The starting design is a 91-residue minibinder that rests mainly its fifth helix against an AP2 domain-containing protein from Staphylococcus.

Target sequence: MTWKSKDLTKKQFGNLIIIGDTGKRNSNGNKIYLARDIESGELVEGVSRHFINGERTGYRGSQKHKFVSGEIIRKVRLSLDEKQEIQRTIKAKITSYKKSKGYYYDKSRKKWTSSIMIGRKKKHLGRYETEQQAIEARQKAVDEQIKILEKQLEEL

Starting design: SSGYRRKLFDMFVDYFGEDDREQIEALLSNEKIFKELMKILEPDDIKTPDELYIFLKYLEINNPYDEDVVLMKIWDFLDKLKDPEFYAQFQ

In silico complex, binder last:
């Protein structure tokens, strides 16, 4: 029976991927897991039923803001290998943001376009009259993402 | 050569948007361009778009953190292909 128990680690439910067992249980005795939103990188807690039933999906417009907490992050118990993998990925994402360009001149529209990858989707940041405007829009979005990622790295 | 190439094309259009269709087509149809991307990704034993599709599906299931990094690198490369001077290197 215990060798057949569900381990939800690395399973994906909507935008959420399960990172690990927090070691906590709710008042009903159910395991509390930590999940990562693959689009925003934010962390949320929940019991297995919430993920399986689609009550926790991470999609925009959900109750996402209720579950982002630094205290929850501190209580996560991960294996050493899982922590190291997440740390490596966060550092690689920061490096990729620092190295990537993300703006270009769109000749058909005669405007400078700016964009950024967040999660698995390209986000359009706008079209601008000048290259400098596109650069600034890009840099602002990059700085915001790096700040989020650095906070996650510190709390891991 | 219609194996997974269409699926990879559709995946990239979904991820990177319709504005990148020309660059995606160039990447998947031009061997020189594809090989240049592989130098950036530094994957083991990936030489064809079909193999790249299988690799990305593997990452999606087994290591989504690495998938995110790979997709960011692919996106940056597609963006570079919009520069005519860079693109001309592969003509």
């Amino acid at each position: 029976m215990t060798w057949k128990s569900k381990d939800l680690t690395k399973k994906q439910f909507g935008n959420l991927i399960i990172i690990g067992d927090t070691g906590k249980r709710n008042s009903n005795g159910n395991k509390i897991y930590l999940a990562r939103d693959i689009e925003s990188g934010e962390l949320v807690e929940g019991v297995s039923r919430h993920f399986i039933n689609g009550e926790r999906t991470g999609y925009r417009g959900s109750q996402k803001h209720k579950f982002v907490s630094g205290e929850i992050i501190r209580k996560v118990r991960l294996s050493l290998d899982e922590k190291q993998e997440i740390q490596r990925t966060i550092k690689a994402k920061i490096t990729s943001y620092k190295k990537s360009k993300g703006y270009y001149y769109d000749k058909s529209r005669k405007k400078w376009t700016s964009s950024i990858m967040i999660g698995r989707k390209k986000k359009h940041l706008g079209r601008y009259e000048t290259e400098q405007q596109a650069i600034e829009a890009r840099q602002k979005a990059v700085d915001e993402q790096i700040k989020i990622l650095e906070k996650q790295l510190e709390e891991l | 050569s219609s194996g997974y190439r269409r699926k990879l094309f559709d995946m990239f259009v979904d991820y990177f948007g319709e504005d990148d269709r020309e660059q995606i087509e160039a990447l998947l149809s031009n061997e020189k361009i594809f090989k240049e991307l592989m130098k950036i990704l530094e994957p083991d034993d990936i030489k064809t778009p079909d193999e790249l599709y299988i690799f990305l599906k593997y990452l999606e299931i087994n290591n989504p953190y690495d998938e995110d990094v790979v997709l960011m690198k692919i996106w940056d490369f597609l963006d570079k292909l919009k520069d005519p001077e860079f693109y001309a290197q592969f003509q």

The fifth helix runs along a target helix bearing T89, K93 and Y97 and reaches the strand residue M117. The binder's first two helices meet a basic patch that includes target R120, K121 and K122. All structures, gains, losses and ties described here are computed estimates, not measurements.

Each candidate is compared with the parent sequence, the best design so far. Substituted positions always belong to the binder.

## Candidate 1: position 72

M to E at position 72 replaces a fifth-helix methionine lying against target S96, Y97 and M117. The candidate underperforms in silico and is dropped. No reliable pose emerges, but a charge probably suits this largely nonpolar patch poorly.

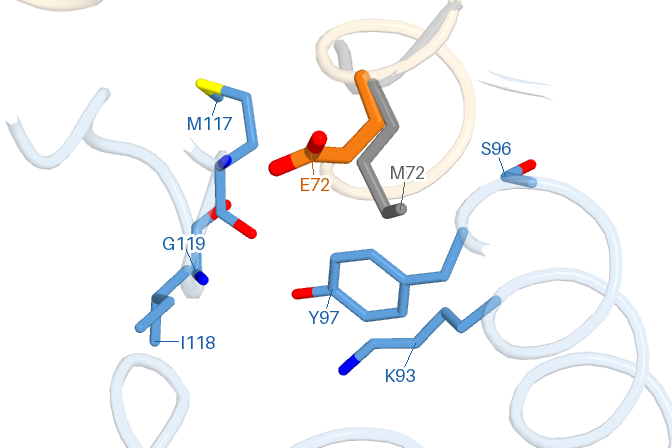
M (gray) to E (orange) at position 72, overlaid on the parent pose, with target S96, Y97 and M117 in blue. Here and below, any dashes link polar atoms that lie close in one sampled model; the description keeps to bonds found in a majority of the models.

## Candidate 2: position 76

Binder D76 touches target S100 and hydrogen-bonds to the K101 backbone. D to L at position 76 is predicted to be harmful, so aspartate stays. The pose is uncertain, though this loop may prefer a polar neighbor.

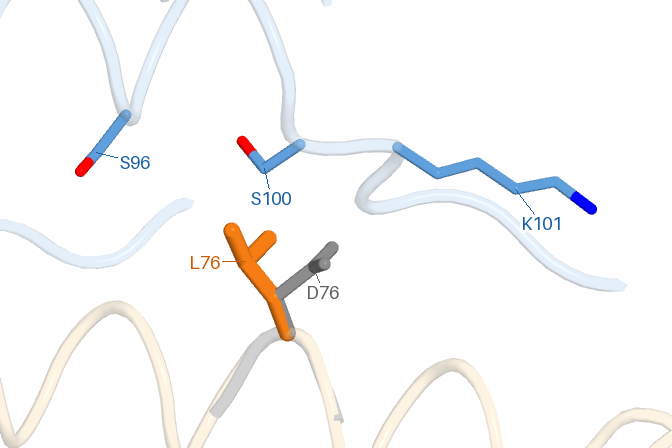
D to L at position 76, overlaid on the parent pose near target S100 and K101.

## Candidate 3: position 82

K to F at position 82 removes a fifth-helix lysine that hydrogen-bonds to target Y104 but sits near the like-charged K122. The substitution is expected to hurt and is rejected. Without a dependable pose, one can only infer that the bond outweighs the repulsion.

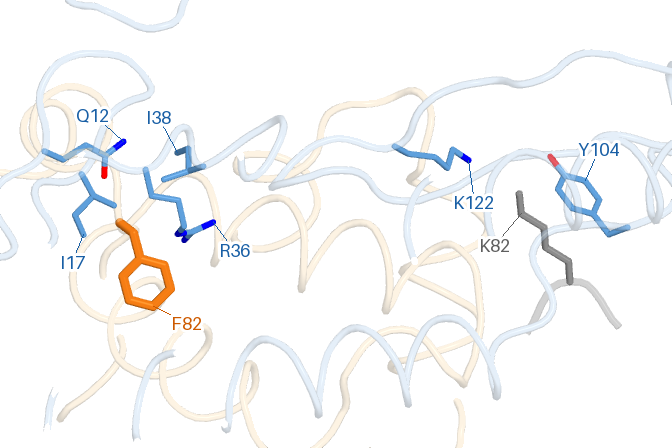
K to F at position 82, overlaid on the parent pose near target Y104 and K122.

## Candidate 4: position 75

W to N at position 75 shrinks a fifth-helix residue touching target G102, S115, I116, M117, K122 and R138. This candidate is a far better predicted binder and becomes the parent sequence.

N75 keeps contact with target M117 and hydrogen-bonds to K122. In the shifted pose, that lysine gains a salt bridge with binder D79 and loses its bond to the F16 backbone. A small polar residue likely accommodates the lysine better than a bulky ring, however much surface the ring touches.

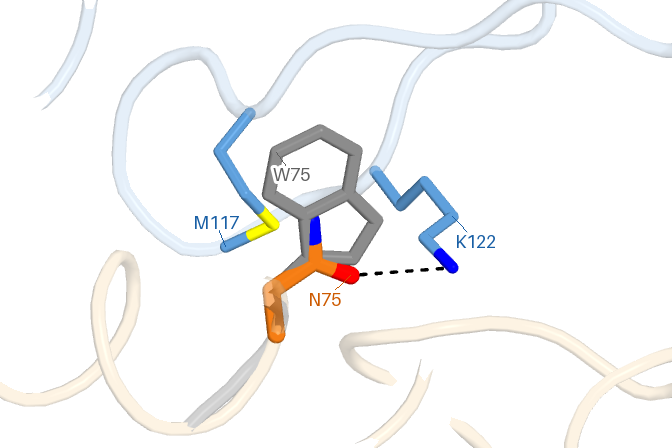
W to N at position 75 beside target M117 and K122, with the old binder overlaid on the new pose.

## Candidate 5: position 66

Binder D66, early in the fifth helix, pairs with target R88 but lies near the acidic E85. D to M at position 66 is predicted to be harmless, and the parent sequence stands. M66 rests on target T89, so added packing and relieved repulsion may offset the lost salt bridge.

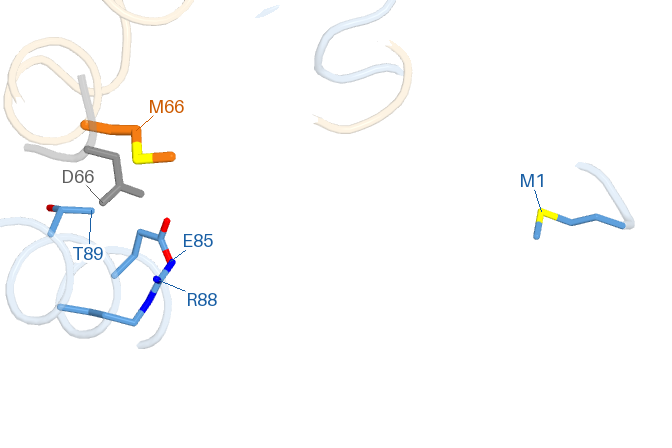
D to M at position 66, with target E85, R88 and T89.

## Candidate 6: positions 58, 63 and 68

This candidate combines Y to V at position 58, N to K at position 63 and D to Y at position 68. The old residues respectively lean on target I19, graze E85 and form a salt bridge with K93. It underperforms badly in silico and is discarded. No trustworthy pose results. Losing the salt bridge is a plausible cause, but no single substitution can be blamed.

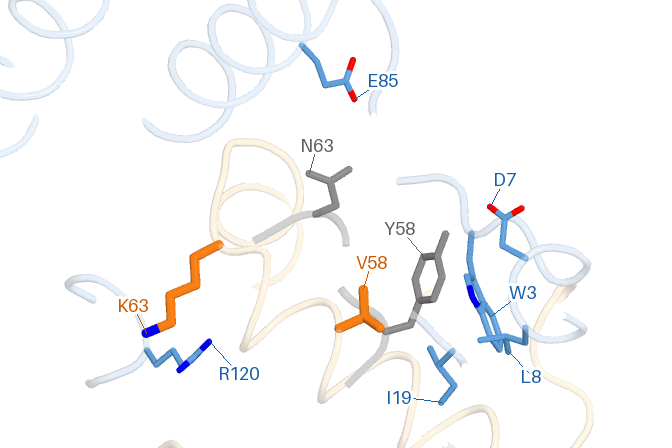
Y to V at position 58 and N to K at position 63, overlaid on the parent pose near target I19 and E85.

## Candidate 7: position 67

E to L at position 67 replaces a fifth-helix glutamate that lies against target R120 and forms a salt bridge with it. The substitution is predicted to stabilize the complex and joins N75 in the parent sequence.

L67 still contacts the arginine, which now pairs with binder D68 and bonds to the P64 backbone. Binder D19 loses both a repulsion from target D106 and a salt bridge with R109. Leucine probably supports the hydrocarbon stem of R120 while its neighbors satisfy the charged tip.

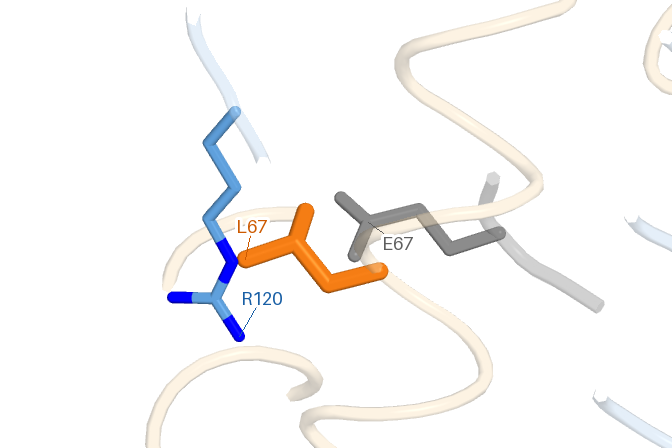
E to L at position 67, with target R120.

## Candidate 8: position 20

In the second helix, binder D20 forms a salt bridge with target K122. D to Y at position 20 gives a poorer predicted binder and is not kept. Tyrosine touches and hydrogen-bonds to the lysine, while binder K82 loses its bond to target Y104. A neutral partner seems unable to replace the negative charge.

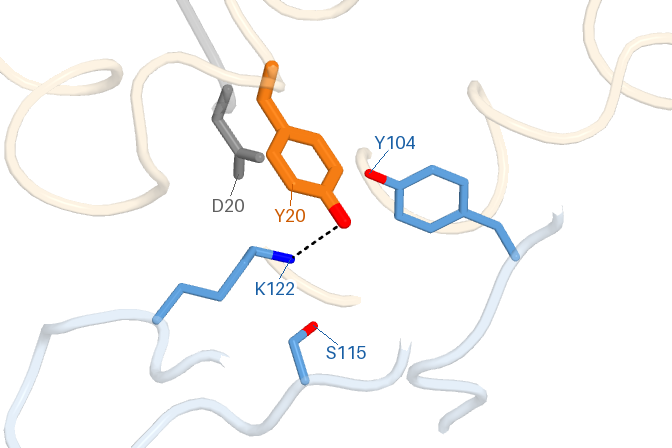
D to Y at position 20, with target Y104 and K122.

## Candidate 9: position 15

Y to I at position 15 alters a first-helix residue that leans on target R120 and bonds backbone to backbone with K122. The predicted effect is neutral, and tyrosine stays. Isoleucine loses the packing but keeps the backbone bond, suggesting that the ring is dispensable.

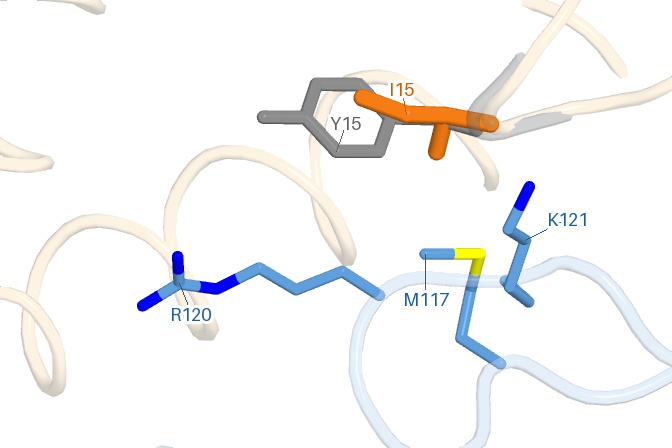
Y to I at position 15 near target R120 and K121, with the old binder overlaid on the new pose.

## Candidate 10: position 66

D to M at position 66 returns in the newer parent sequence, where aspartate still pairs with target R88 near E85. It is expected neither to help nor to hurt and is left out. Methionine only brushes target E85 and T89, while binder N63 gains a hydrogen bond to E85, perhaps another even trade.

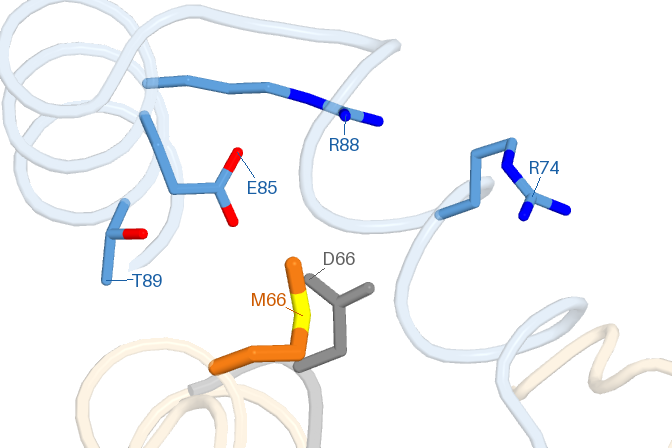
D to M at position 66, with target E85, R88 and T89.

## Candidate 11: position 62

Binder N62, in the fourth helix, has no lasting target contact. N to V at position 62 ties in silico and is not adopted. Valine merely grazes target V76, probably too lightly to matter.

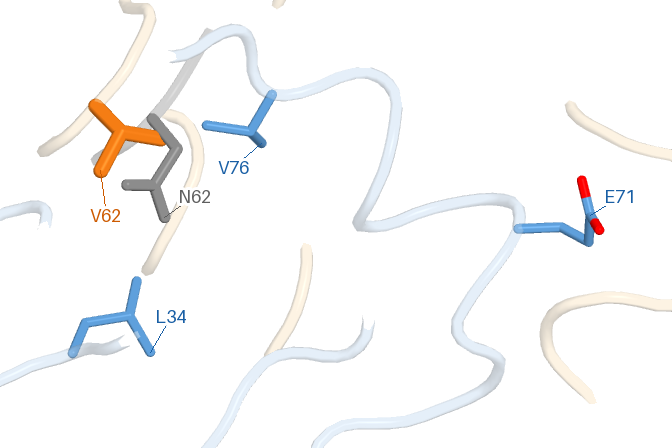
N to V at position 62, with target E71 and V76.

## Candidate 12: position 76

D to E at position 76 lengthens the acid that touches target S100 and bonds to the K101 backbone. It is predicted to be harmless but is not retained. Glutamate keeps only the S100 contact. Given leucine's earlier result, polarity or charge may matter more than that particular bond.

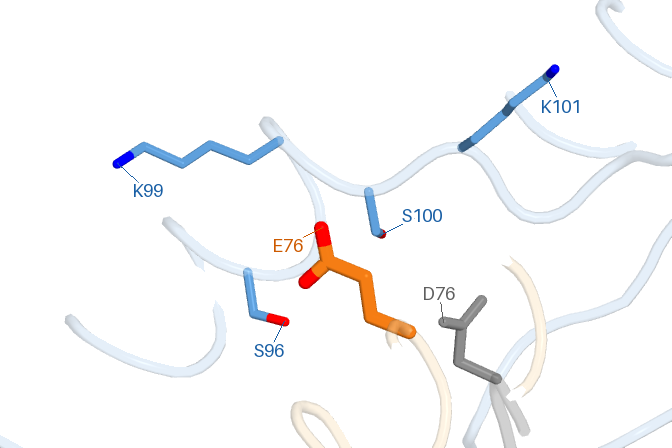
D to E at position 76, with target S100 and K101.

## Candidate 13: position 4

Y to F at position 4 removes a hydroxyl from a first-helix residue with no consistent target partner. Predicted binding is about the same, so the parent sequence stands. F4 meets target Y59, apparently a contact of little value.

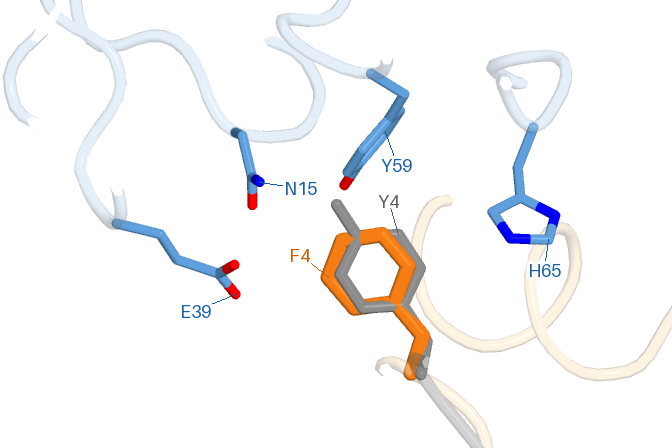
Y to F at position 4 near target Y59, with the old binder overlaid on the new pose.

## Candidate 14: positions 54, 59 and 71

Here I to L at position 54 accompanies L to D at position 59 and L to V at position 71. Beforehand, I54 skims target Q12, L59 has no regular partner and L71 rests on target R120. The set is predicted to be harmless and is left behind. V71 preserves the arginine contact and the other two make no stable contact, which may explain the tie.

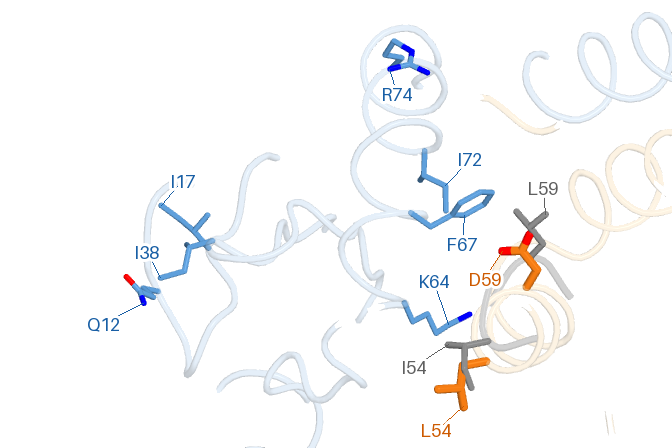
I to L at position 54 and L to D at position 59, with target Q12, F67 and I72.

## Candidate 15: positions 43, 58 and 62

The substitutions are P to L at position 43, in a loop, with Y to D at position 58 and N to E at position 62, in the fourth helix. Of the old residues, only Y58 reaches the target, brushing Q12. The candidate matches the parent sequence in silico and does not replace it. L43 now touches target W3, D58 pairs with R25, and E62 bonds to S5, Y33 and K31. These added contacts leave the tie unexplained.

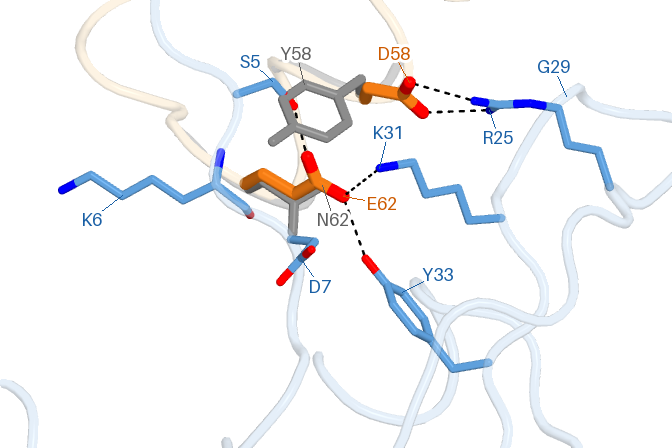
N to E at position 62 and Y to D at position 58 near target R25, K31 and Y33, with the old binder overlaid on the new pose.

## Candidate 16: position 16

Binder F16 sits in a loop against target M117. F to E at position 16 is predicted to destabilize the complex greatly and is rejected. The binder cannot be placed reliably, but as at position 72, a charge likely spoils hydrophobic packing.

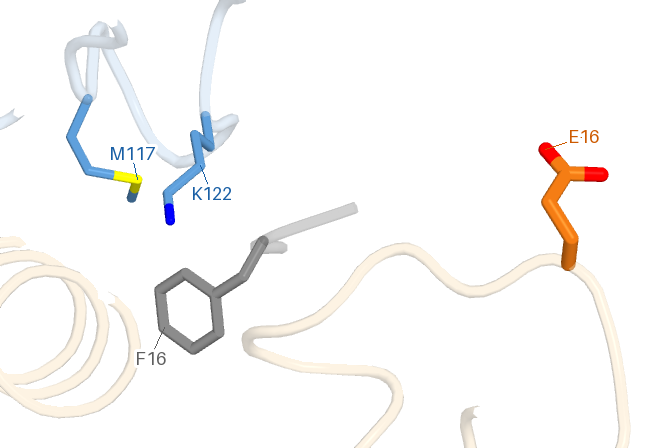
F to E at position 16, overlaid on the parent pose near target M117 and K122.

## Candidate 17: positions 58, 62 and 66

Y to E at position 58 comes with N to V at position 62 and D to M at position 66. In the parent sequence, Y58 grazes target Q12, N62 lacks a steady partner and D66 pairs with target R88 near E85. The candidate outperforms in silico, and all three are kept.

E58 lightly touches target I38 and V68, V62 makes no lasting contact, and M66 skims target E85, R88 and T89. Binder N63 gains a hydrogen bond to E85, and V69 settles against T89. The substitutions at 62 and 66 are each neutral alone, so the gain may come from E58 or from the combination. The contacts do not settle which.

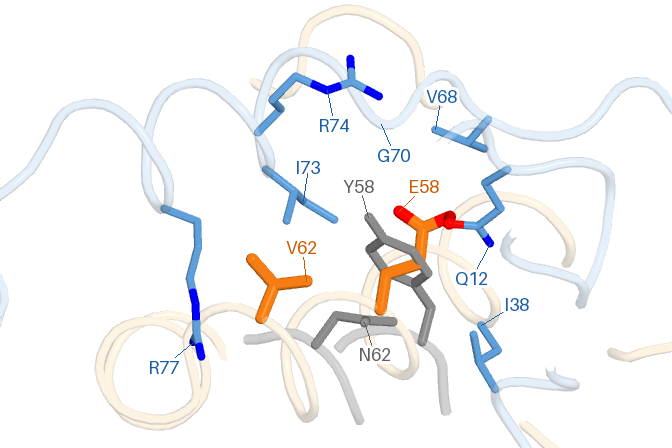
Y to E at position 58 and N to V at position 62, with target Q12, I38 and V68.

## What the predictions favor

Candidate 17 is the best overall and a far better predicted binder than the start, carrying E58, V62, M66, L67 and N75.

Final design: SSGYRRKLFDMFVDYFGEDDREQIEALLSNEKIFKELMKILEPDDIKTPDELYIFLKELEIVNPYMLDVVLMKINDFLDKLKDPEFYAQFQ

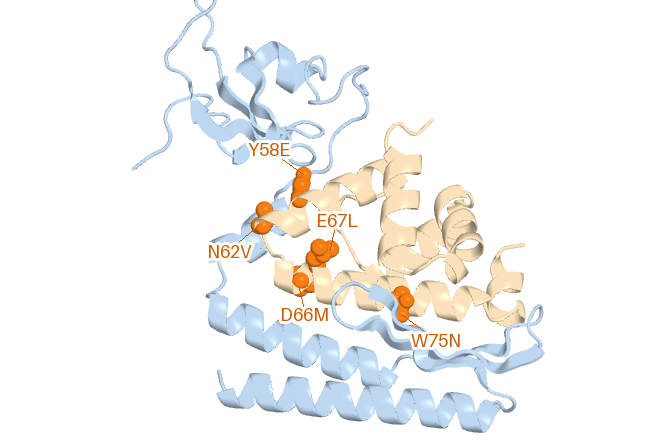
The final complex, with the target pale blue, the binder pale orange and side chains that differ from the start as orange spheres.

The predictions favor hydrophobic side chains at binder positions 16 and 72 against target M117. Around target K122, they favor a small polar residue at 75 and acids at 20 and 79. Target R120 suits nonpolar residues at 67 and 71 beside binder D68, which also pairs with target K93. Binder N63, Y65 and V69 line the target helix, while an acid at 76 and lysine at 82 suit target S100 and Y104, respectively.

They disfavor acids at 16 or 72, tryptophan at 75, and trading the charged residues at 20, 76 or 82 for aromatic or nonpolar ones. Extra contacts at the edge of the interface do not by themselves ensure better predicted binding.